# Shaping a minibinder for an AfsR/SARP regulator

The target is an AfsR/SARP family transcriptional regulator from Micromonosporaceae, possibly just one domain of it.

Target sequence: MTVQFRVLGPPEVVRNGRVVPLGGPKQQALLALFLLRPNRFVAAGWLVDALWDARPPASAQTTLRTYVAGLRRAVEPQRSHREPARVLRSHPRGYELRVDADAVDADGVLGG

Starting minibinder: SLSEDELQSLPLNVNKKKLEVYIEKLEETKDPKKIKKYTKIINALIKSEDNVDPSRPRAKEYKKLVKKAKKLLKKLQ

Predicted starting complex, target first:
């Protein structure tokens, strides 16, 4: 299974030649933020600040976790629940999107 | 269904963070291939956000950042 990312227009996950739906604008923005710092730790607070500007709702952290879970399913749909996440990893207080050079460049993508 | 207006509702701070990161990357590198790549990205970001509504949160901060980016790009030409 191959997964690719597009970043010069609206951010997209492409799996097996098909665009995977990510949901609404904030879910799409979440992918773009991870692709901004690929292969690096990204703090949950940094993501909340970016996604909700100065006015995050009380549910922001829970909503972020839901968005991350959805994105994880898009990039690793066949991962066993017994295996650690390989592409979108969780850390204390943050996340890391692991991207191979080949996986990022469907449209001349930025790379890390 | 999502319209162009709904897609344009994304927080300005997302685009501000993108521009901040690529300005930093451009300032740090001497690799000609990376300089060309980051310049292209920064120009695309500046162009897509030239019409920022000044009533949006952080519009002033974004405008200052765009001015910084344009100044950096002129120095490289």
């Amino acid at each position: 299974m191959t997964v690719q990312f597009r970043v010069l227009g609206p951010p997209e996950v492409v799996r097996n030649g098909r665009v995977v739906p990510l949901g609404g604008p904030k879910q799409q923005a979440l992918l773009a933020l991870f692709l901004l710092r690929p292969n690096r730790f990204v703090a949950a607070g940094w993501l909340v600040d970016a996604l909700w500007d100065a006015r995050p709702p009380a549910s922001a952290q829970t909503t972020l976790r839901t968005y991350v879970a959805g994105l994880r399913r898009a990039v690793e749909p066949q991962r066993s629940h017994r295996e650690p996440a390989r592409v979108l990893r969780s850390h204390p207080r943050g996340y890391e999107l692991r991207v191979d050079a080949d996986a990022v460049d469907a449209d001349g993508v930025l790379g890390g | 269904s999502l319209s162009e207006d709904e897609l344009q509702s994304l927080p300005l701070n997302v685009n501000k963070k993108k521009l901040e990161v690529y300005i930093e990357k451009l300032e740090e590198t001497k690799d000609p291939k990376k300089i060309k790549k980051y310049t292209k990205i920064i120009n695309a970001l500046i162009k897509s956000e030239d019409n920022v509504d000044p009533s949006r949160p952080r519009a002033k901060e974004y405008k200052k950042l765009v001015k910084k980016a344009k100044k950096l790009l002129k120095k490289l030409q």

All structures and binding effects here are computed, and would need confirming by experiment.

## The Asp49 region and the binder's flanks

If I had to sum up the prediction for N13Y, K37L and R58H in a word, it'd be worse. In the starting design, our first baseline, binder Asn13 hydrogen bonds to target Asp49 and Asp53, loop residue Arg58 forms a salt bridge with that same Asp49, and Lys37 grazes target Val109. The variant has no reliable docked structure. Disturbing the partners of an acidic patch is a plausible cause, but the mutations can't be separated.

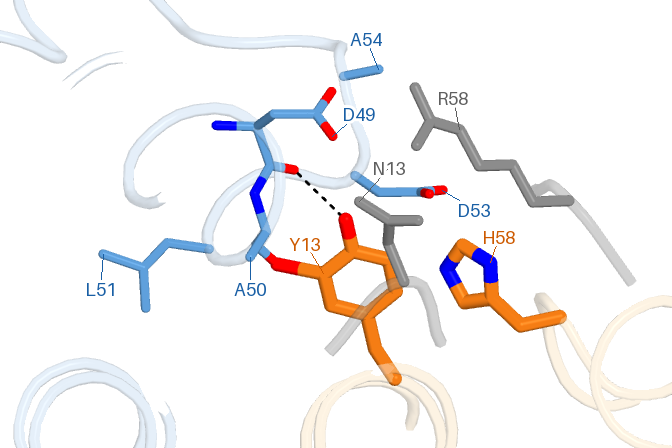
N13Y and R58H near target Asp49, Ala50 and Asp53, with old side chains gray, new ones orange and target residues blue. Throughout, dashed lines are the polar contacts of just the one model drawn; a bond that most other predictions lack is treated as absent in the text.

Against the target, E28K with A44E makes for a better predicted binder, and becomes the baseline. Neither position, in helices 1 and 2 respectively, touches the target consistently before or after, so any effect is probably indirect. The binder shifts: its Leu2 and Leu10 reach target Pro25 and Leu51, and its Ser9 hydrogen bonds to target Asp53, while Asn13 lets go of Asp49.

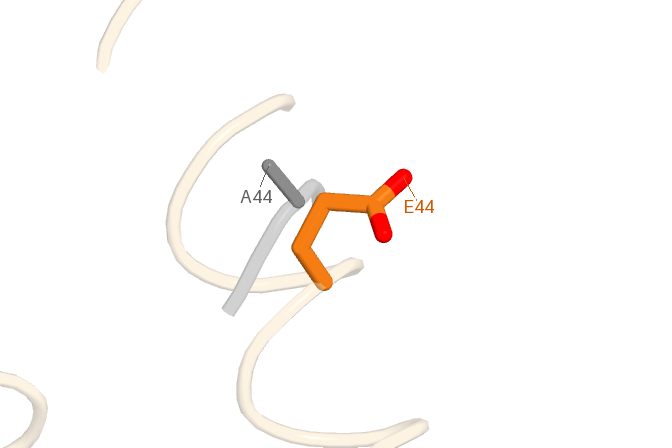
A44E, with no target residue close enough to draw.

Relative to the baseline, the combination of L10K, Y22A and K34E is predicted to bind far worse. In helix 1, Leu10 had nestled among target Pro25, Lys26, Ala29 and Leu51, and Tyr22 against target Leu36; Lys34 in helix 2 only skimmed Gly112. No dependable pose emerges, but a charge would be an awkward fit in Leu10's largely greasy site.

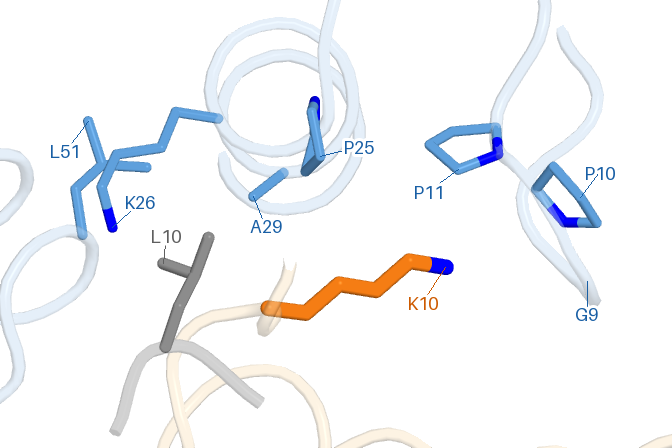
L10K near target Pro25, Lys26, Ala29 and Leu51.

The K37Y and Y38K substitutions in helix 2 together reduce predicted affinity. Tyr37 settles against target Leu8 and Val109, where lysine made only glancing contact, but Lys38 gives up the old tyrosine's contact with target Gly111. Moving the ring along by one position doesn't appear to pay.

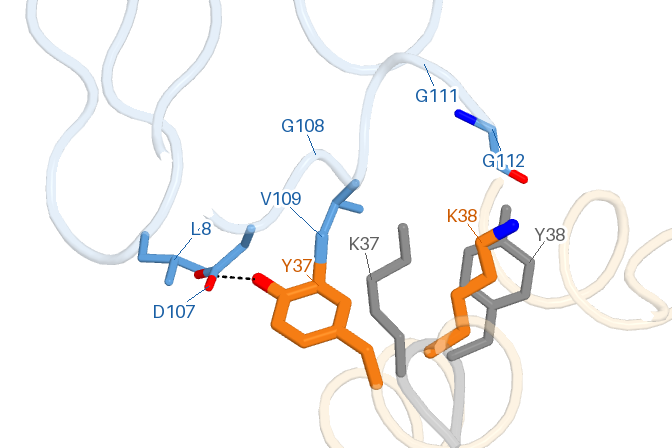
K37Y and Y38K near target Leu8, Val109 and Gly111.

## Helix 1 and the supporting helices

In the model, L10I renders the binder much less sticky. Leucine touched target Pro25, Lys26, Ala29 and Leu51; isoleucine keeps no consistent contact, and binder Leu2 also leaves Pro25. The two side chains are isomers, so shape seems to matter here: isoleucine branches right beside the backbone and may not reach into the same hollow.

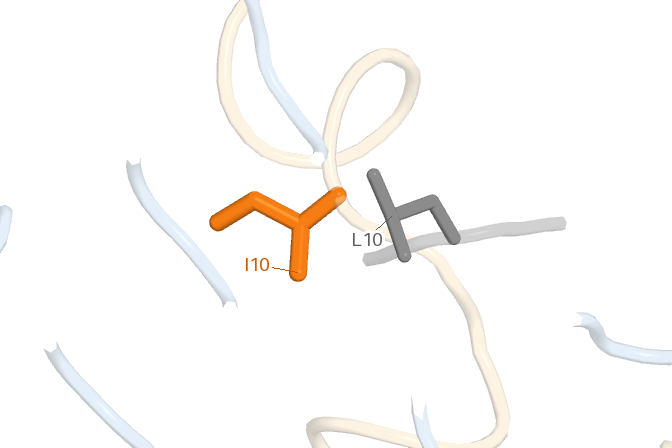
L10I, with the old binder laid onto the new pose and no target residue near enough to draw.

With L26A, E49F and L65I, predicted binding comes out stronger, and all three are carried forward. These positions, one in each binder helix, stay clear of the target. Elsewhere, binder Val21 gains contact with target Arg37, and Ile41 with Val109. The helices may settle differently, though the contacts don't reveal which mutation helps.

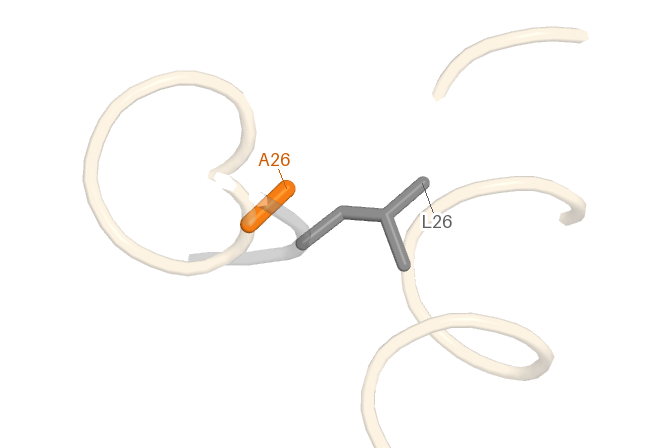
L26A, with no target residue within drawing range.

In a word, the forecast for V21H plus T39S is better, and this is the new baseline. Val21 in helix 1 touched target Leu36, Arg37 and Trp46, whereas histidine keeps only Leu36; position 39 in helix 2 stays off the interface. The binder repositions, bringing its Leu2 against target Trp52 and Tyr67. Any benefit may lie in that new seating.

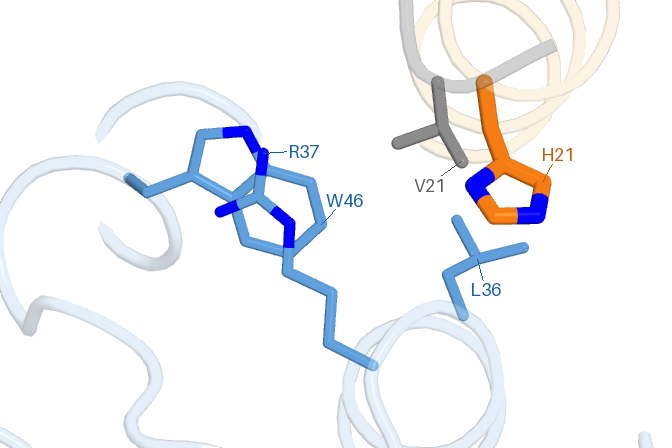
V21H beside target Leu36, Arg37 and Trp46.

K17V makes for a much worse predicted binder. Lysine does two jobs here in helix 1: its carbon chain lies along target Leu33, Trp46 and Ala50, and its charged tip pairs with Asp49. Valine finds hydrophobic company in Leu33, Leu36 and Trp46, but cannot form the salt bridge, a likely reason for the drop. The pose also moves.

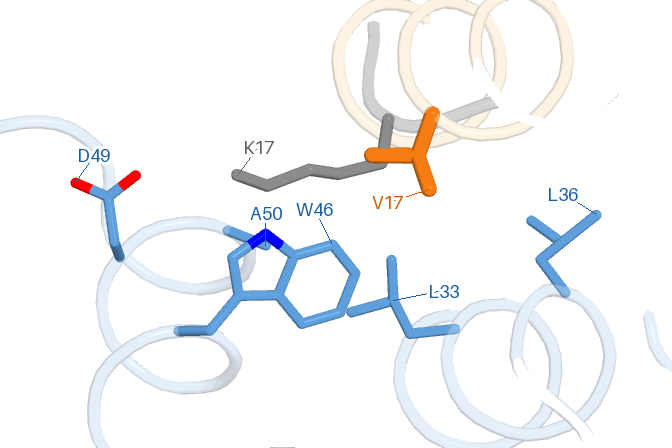
K17V among target Leu33, Leu36, Trp46, Asp49 and Ala50.

## Around the target's aspartates and Leu36

Compared with the baseline, a variant carrying L10I, E44D and R58K is expected to bind far worse. Lys58 preserves the salt bridge to target Asp49 but not arginine's hydrogen bond to its backbone. Asp44 loses a faint touch on target Val7 and Leu8, and Ile10 again disengages as the binder shifts. Since L10I was costly alone, this says little about the other two mutations.

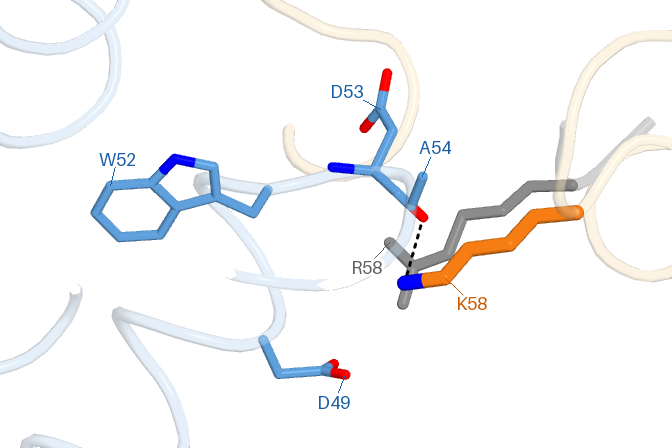
R58K near target Asp49 and Asp53.

Together, L10Y, N15W and K18Y sharply reduce predicted affinity. Tyr10 keeps target Pro25 and Ala29 but loses Leu51, and Trp15 finds no lasting partner. Lys18 had hydrogen bonded to the backbone of target Arg6 and Val7; Tyr18 bonds to the backbone of Ala32 and Leu36 instead. Three bulky rings in helix 1 may be too much for the original fit, and the pose changes.

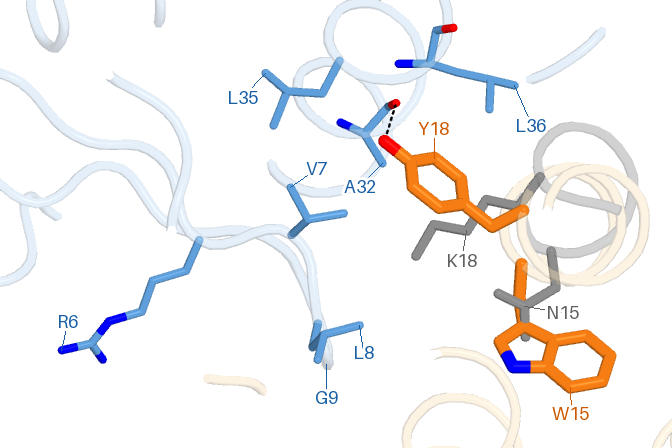
K18Y and N15W near target Arg6, Val7, Ala32 and Leu36.

On its own, R58H leaves the modelled binder far less sticky. Arginine gave target Asp49 both a salt bridge and a backbone hydrogen bond. Histidine, shorter and mostly uncharged, reaches only Asp53, and binder Ser9 and Asn13 lose their own bonds to that residue. Arginine's reach and charge seem to hold this polar network together.

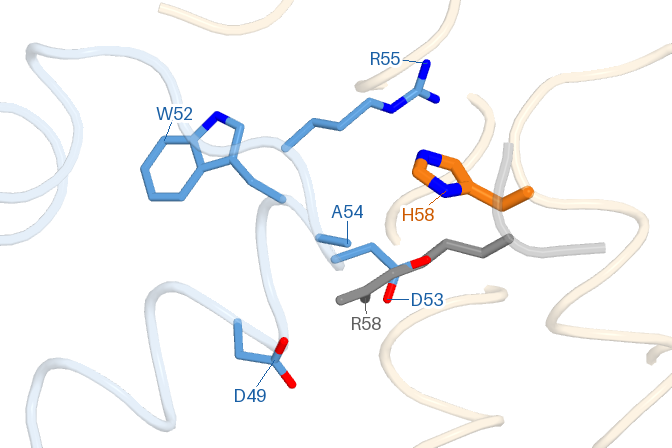
R58H near target Asp49 and Asp53.

With K17E, computed binding comes out much weaker than for the baseline. The reversed charge gives up target Asp49, along with Leu33 and Ala50. Glutamate keeps Trp46 and pairs with target Arg37 as the binder moves, but a salt bridge in a different place is apparently no substitute.

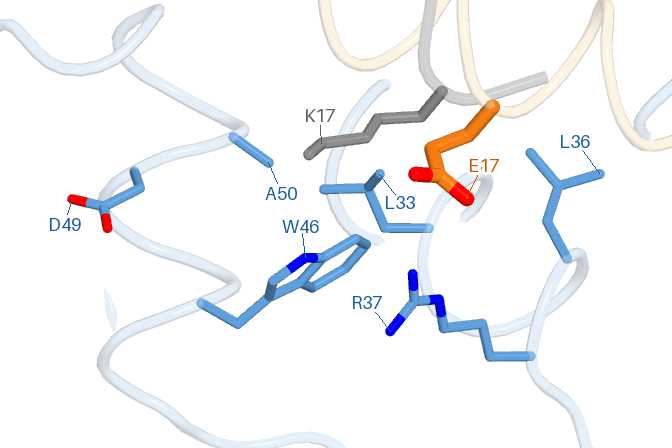
K17E among target Leu33, Arg37, Trp46 and Asp49.

My summary of the prediction for H21I, E44K and R58D is far worse. His21 had rested on target Leu36, Glu44 had brushed Val7 and Leu8, and Arg58 had gripped Asp49. The variant can't be placed with confidence. Asp58 would bring negative charge toward the target's aspartates, making it a suspect, though not an isolated one.

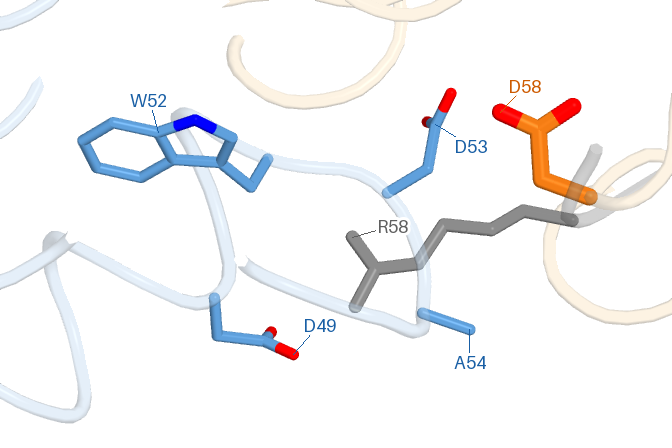
R58D near target Asp49 and Asp53, with the variant laid onto the earlier design's pose.

## The interface rim and the face of helix 1

Against this target, E44W yields a much poorer predicted binder. Glutamate only skimmed target Val7 and Leu8, and tryptophan, for all its size, merely grazes Leu8. The binder shifts, and its Leu2 loses target Lys26, Trp52 and Tyr67. The local contacts don't account for so large a drop.

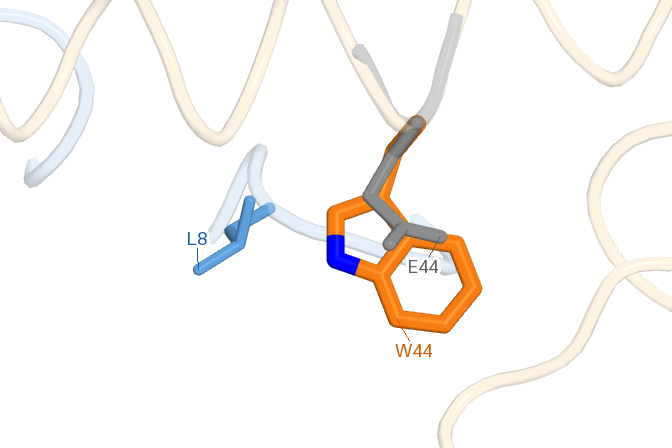
E44W near target Leu8, with the old binder laid onto the new pose.

Relative to the baseline, P11N is predicted to bind better, so it is kept. Neither residue has a consistent target contact in this setting. Proline lacks the backbone NH that helices use for hydrogen bonding, so replacing it may relax helix 1. Binder Leu10 regains target Lys26, His21 hydrogen bonds to the backbone of target Leu36, and Leu2 trades Trp52 and Tyr67 for Pro25.

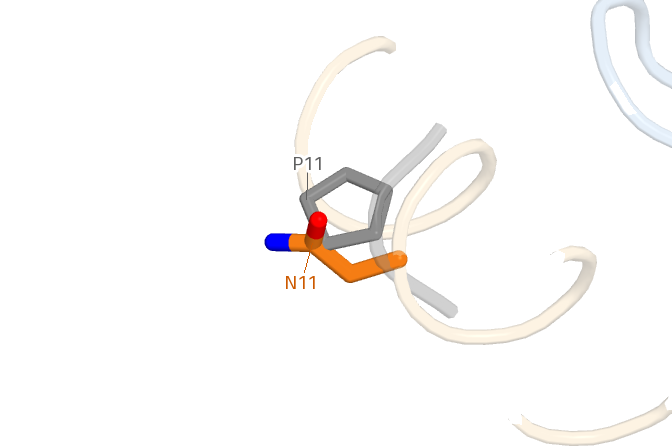
P11N, with no target residue close enough to show.

The K17L substitution greatly lowers expected affinity. Leucine keeps only target Trp46, losing Leu33, Ala50 and the Asp49 salt bridge. In the shifted pose, binder Lys18 also loses its hold on target Phe5 and Arg6. Taken with valine and glutamate, this suggests that position 17 needs both length and positive charge.

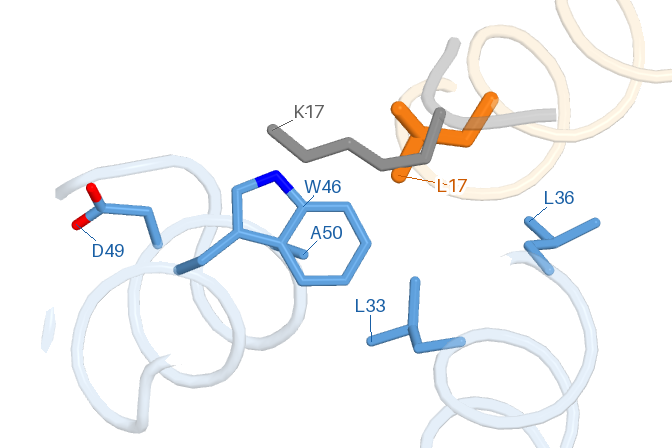
K17L among target Leu33, Trp46, Asp49 and Ala50.

V14I and S48I render the binder less sticky in the prediction. Val14 in helix 1 only brushed target Ala29, while isoleucine presses against Ala29, Leu33 and Ala50. In helix 2, Ile48 loses serine's light touch on target Leu8. Meanwhile, binder Lys18 loses its hydrogen bonds to the backbone of target Arg6 and Val7, which may outweigh the added hydrophobic contact.

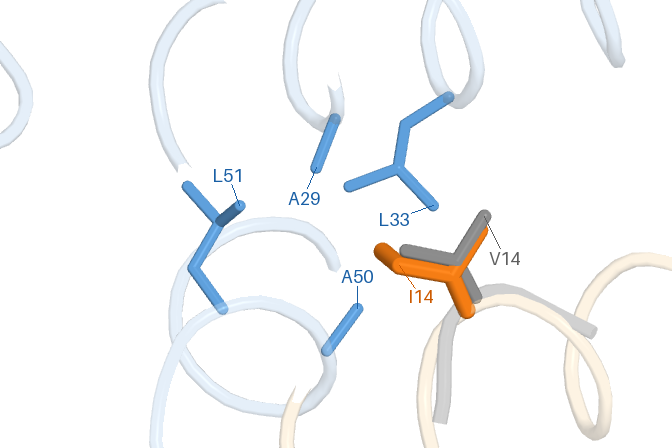
V14I near target Ala29, Leu33 and Ala50.

With K18T, predicted binding comes out weaker. Lysine stretched past target Phe5, Val7 and Leu36 to hydrogen bond with the backbone of Arg6, Val7 and Gly9. Threonine touches only Leu36, and binder Ile41 and Leu45 come away from Val7. Reaching that target loop seems to take a long, flexible side chain.

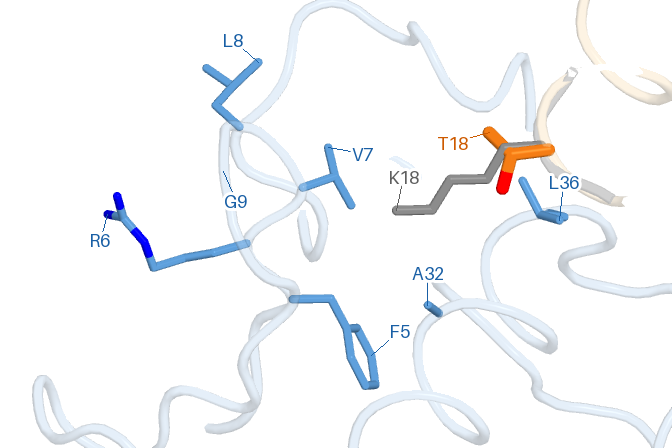
K18T near target Phe5, Arg6, Val7, Gly9 and Leu36.

## What this target wants

The best design carries P11N, V21H, L26A, E28K, T39S, A44E, E49F and L65I. It is predicted to bind far better than the starting design, with a confidently modelled interface.

Final minibinder: SLSEDELQSLNLNVNKKKLEHYIEKAEKTKDPKKIKKYSKIINELIKSFDNVDPSRPRAKEYKKIVKKAKKLLKKLQ

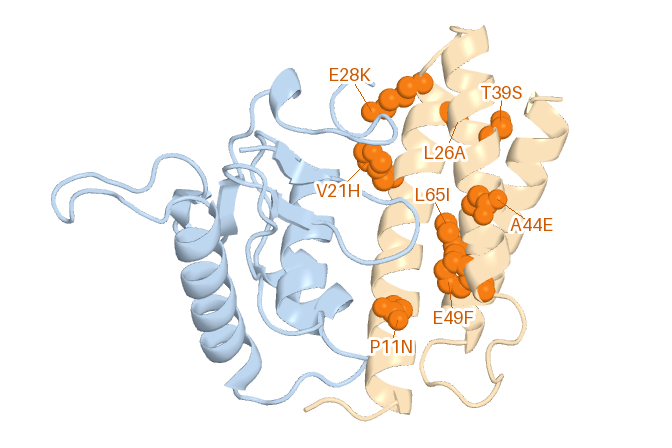
The final complex, with the target pale blue, the binder pale orange and side chains that differ from the start as orange spheres.

The predictions favor keeping four binder anchors. Leu10 fits the patch around target Pro25, Ala29 and Leu51, where even isoleucine falls short. Lys17 lays a long chain across target Leu33 and Trp46 and delivers a positive charge to Asp49. Arg58 pairs with target Asp49 and Asp53. Lys18 donates hydrogen bonds to the target backbone at Arg6, Val7 and Gly9. Around them, binder His21 meets target Leu36, and hydrophobic Ile41 and Leu45 cover target Val7.

The predictions argue against shortening these anchors, removing or reversing their charges, or putting tryptophan at binder position 44. They favor leaving the anchors intact and tuning their surroundings, mostly at positions with little direct target contact, such as asparagine in place of the binder's Pro11.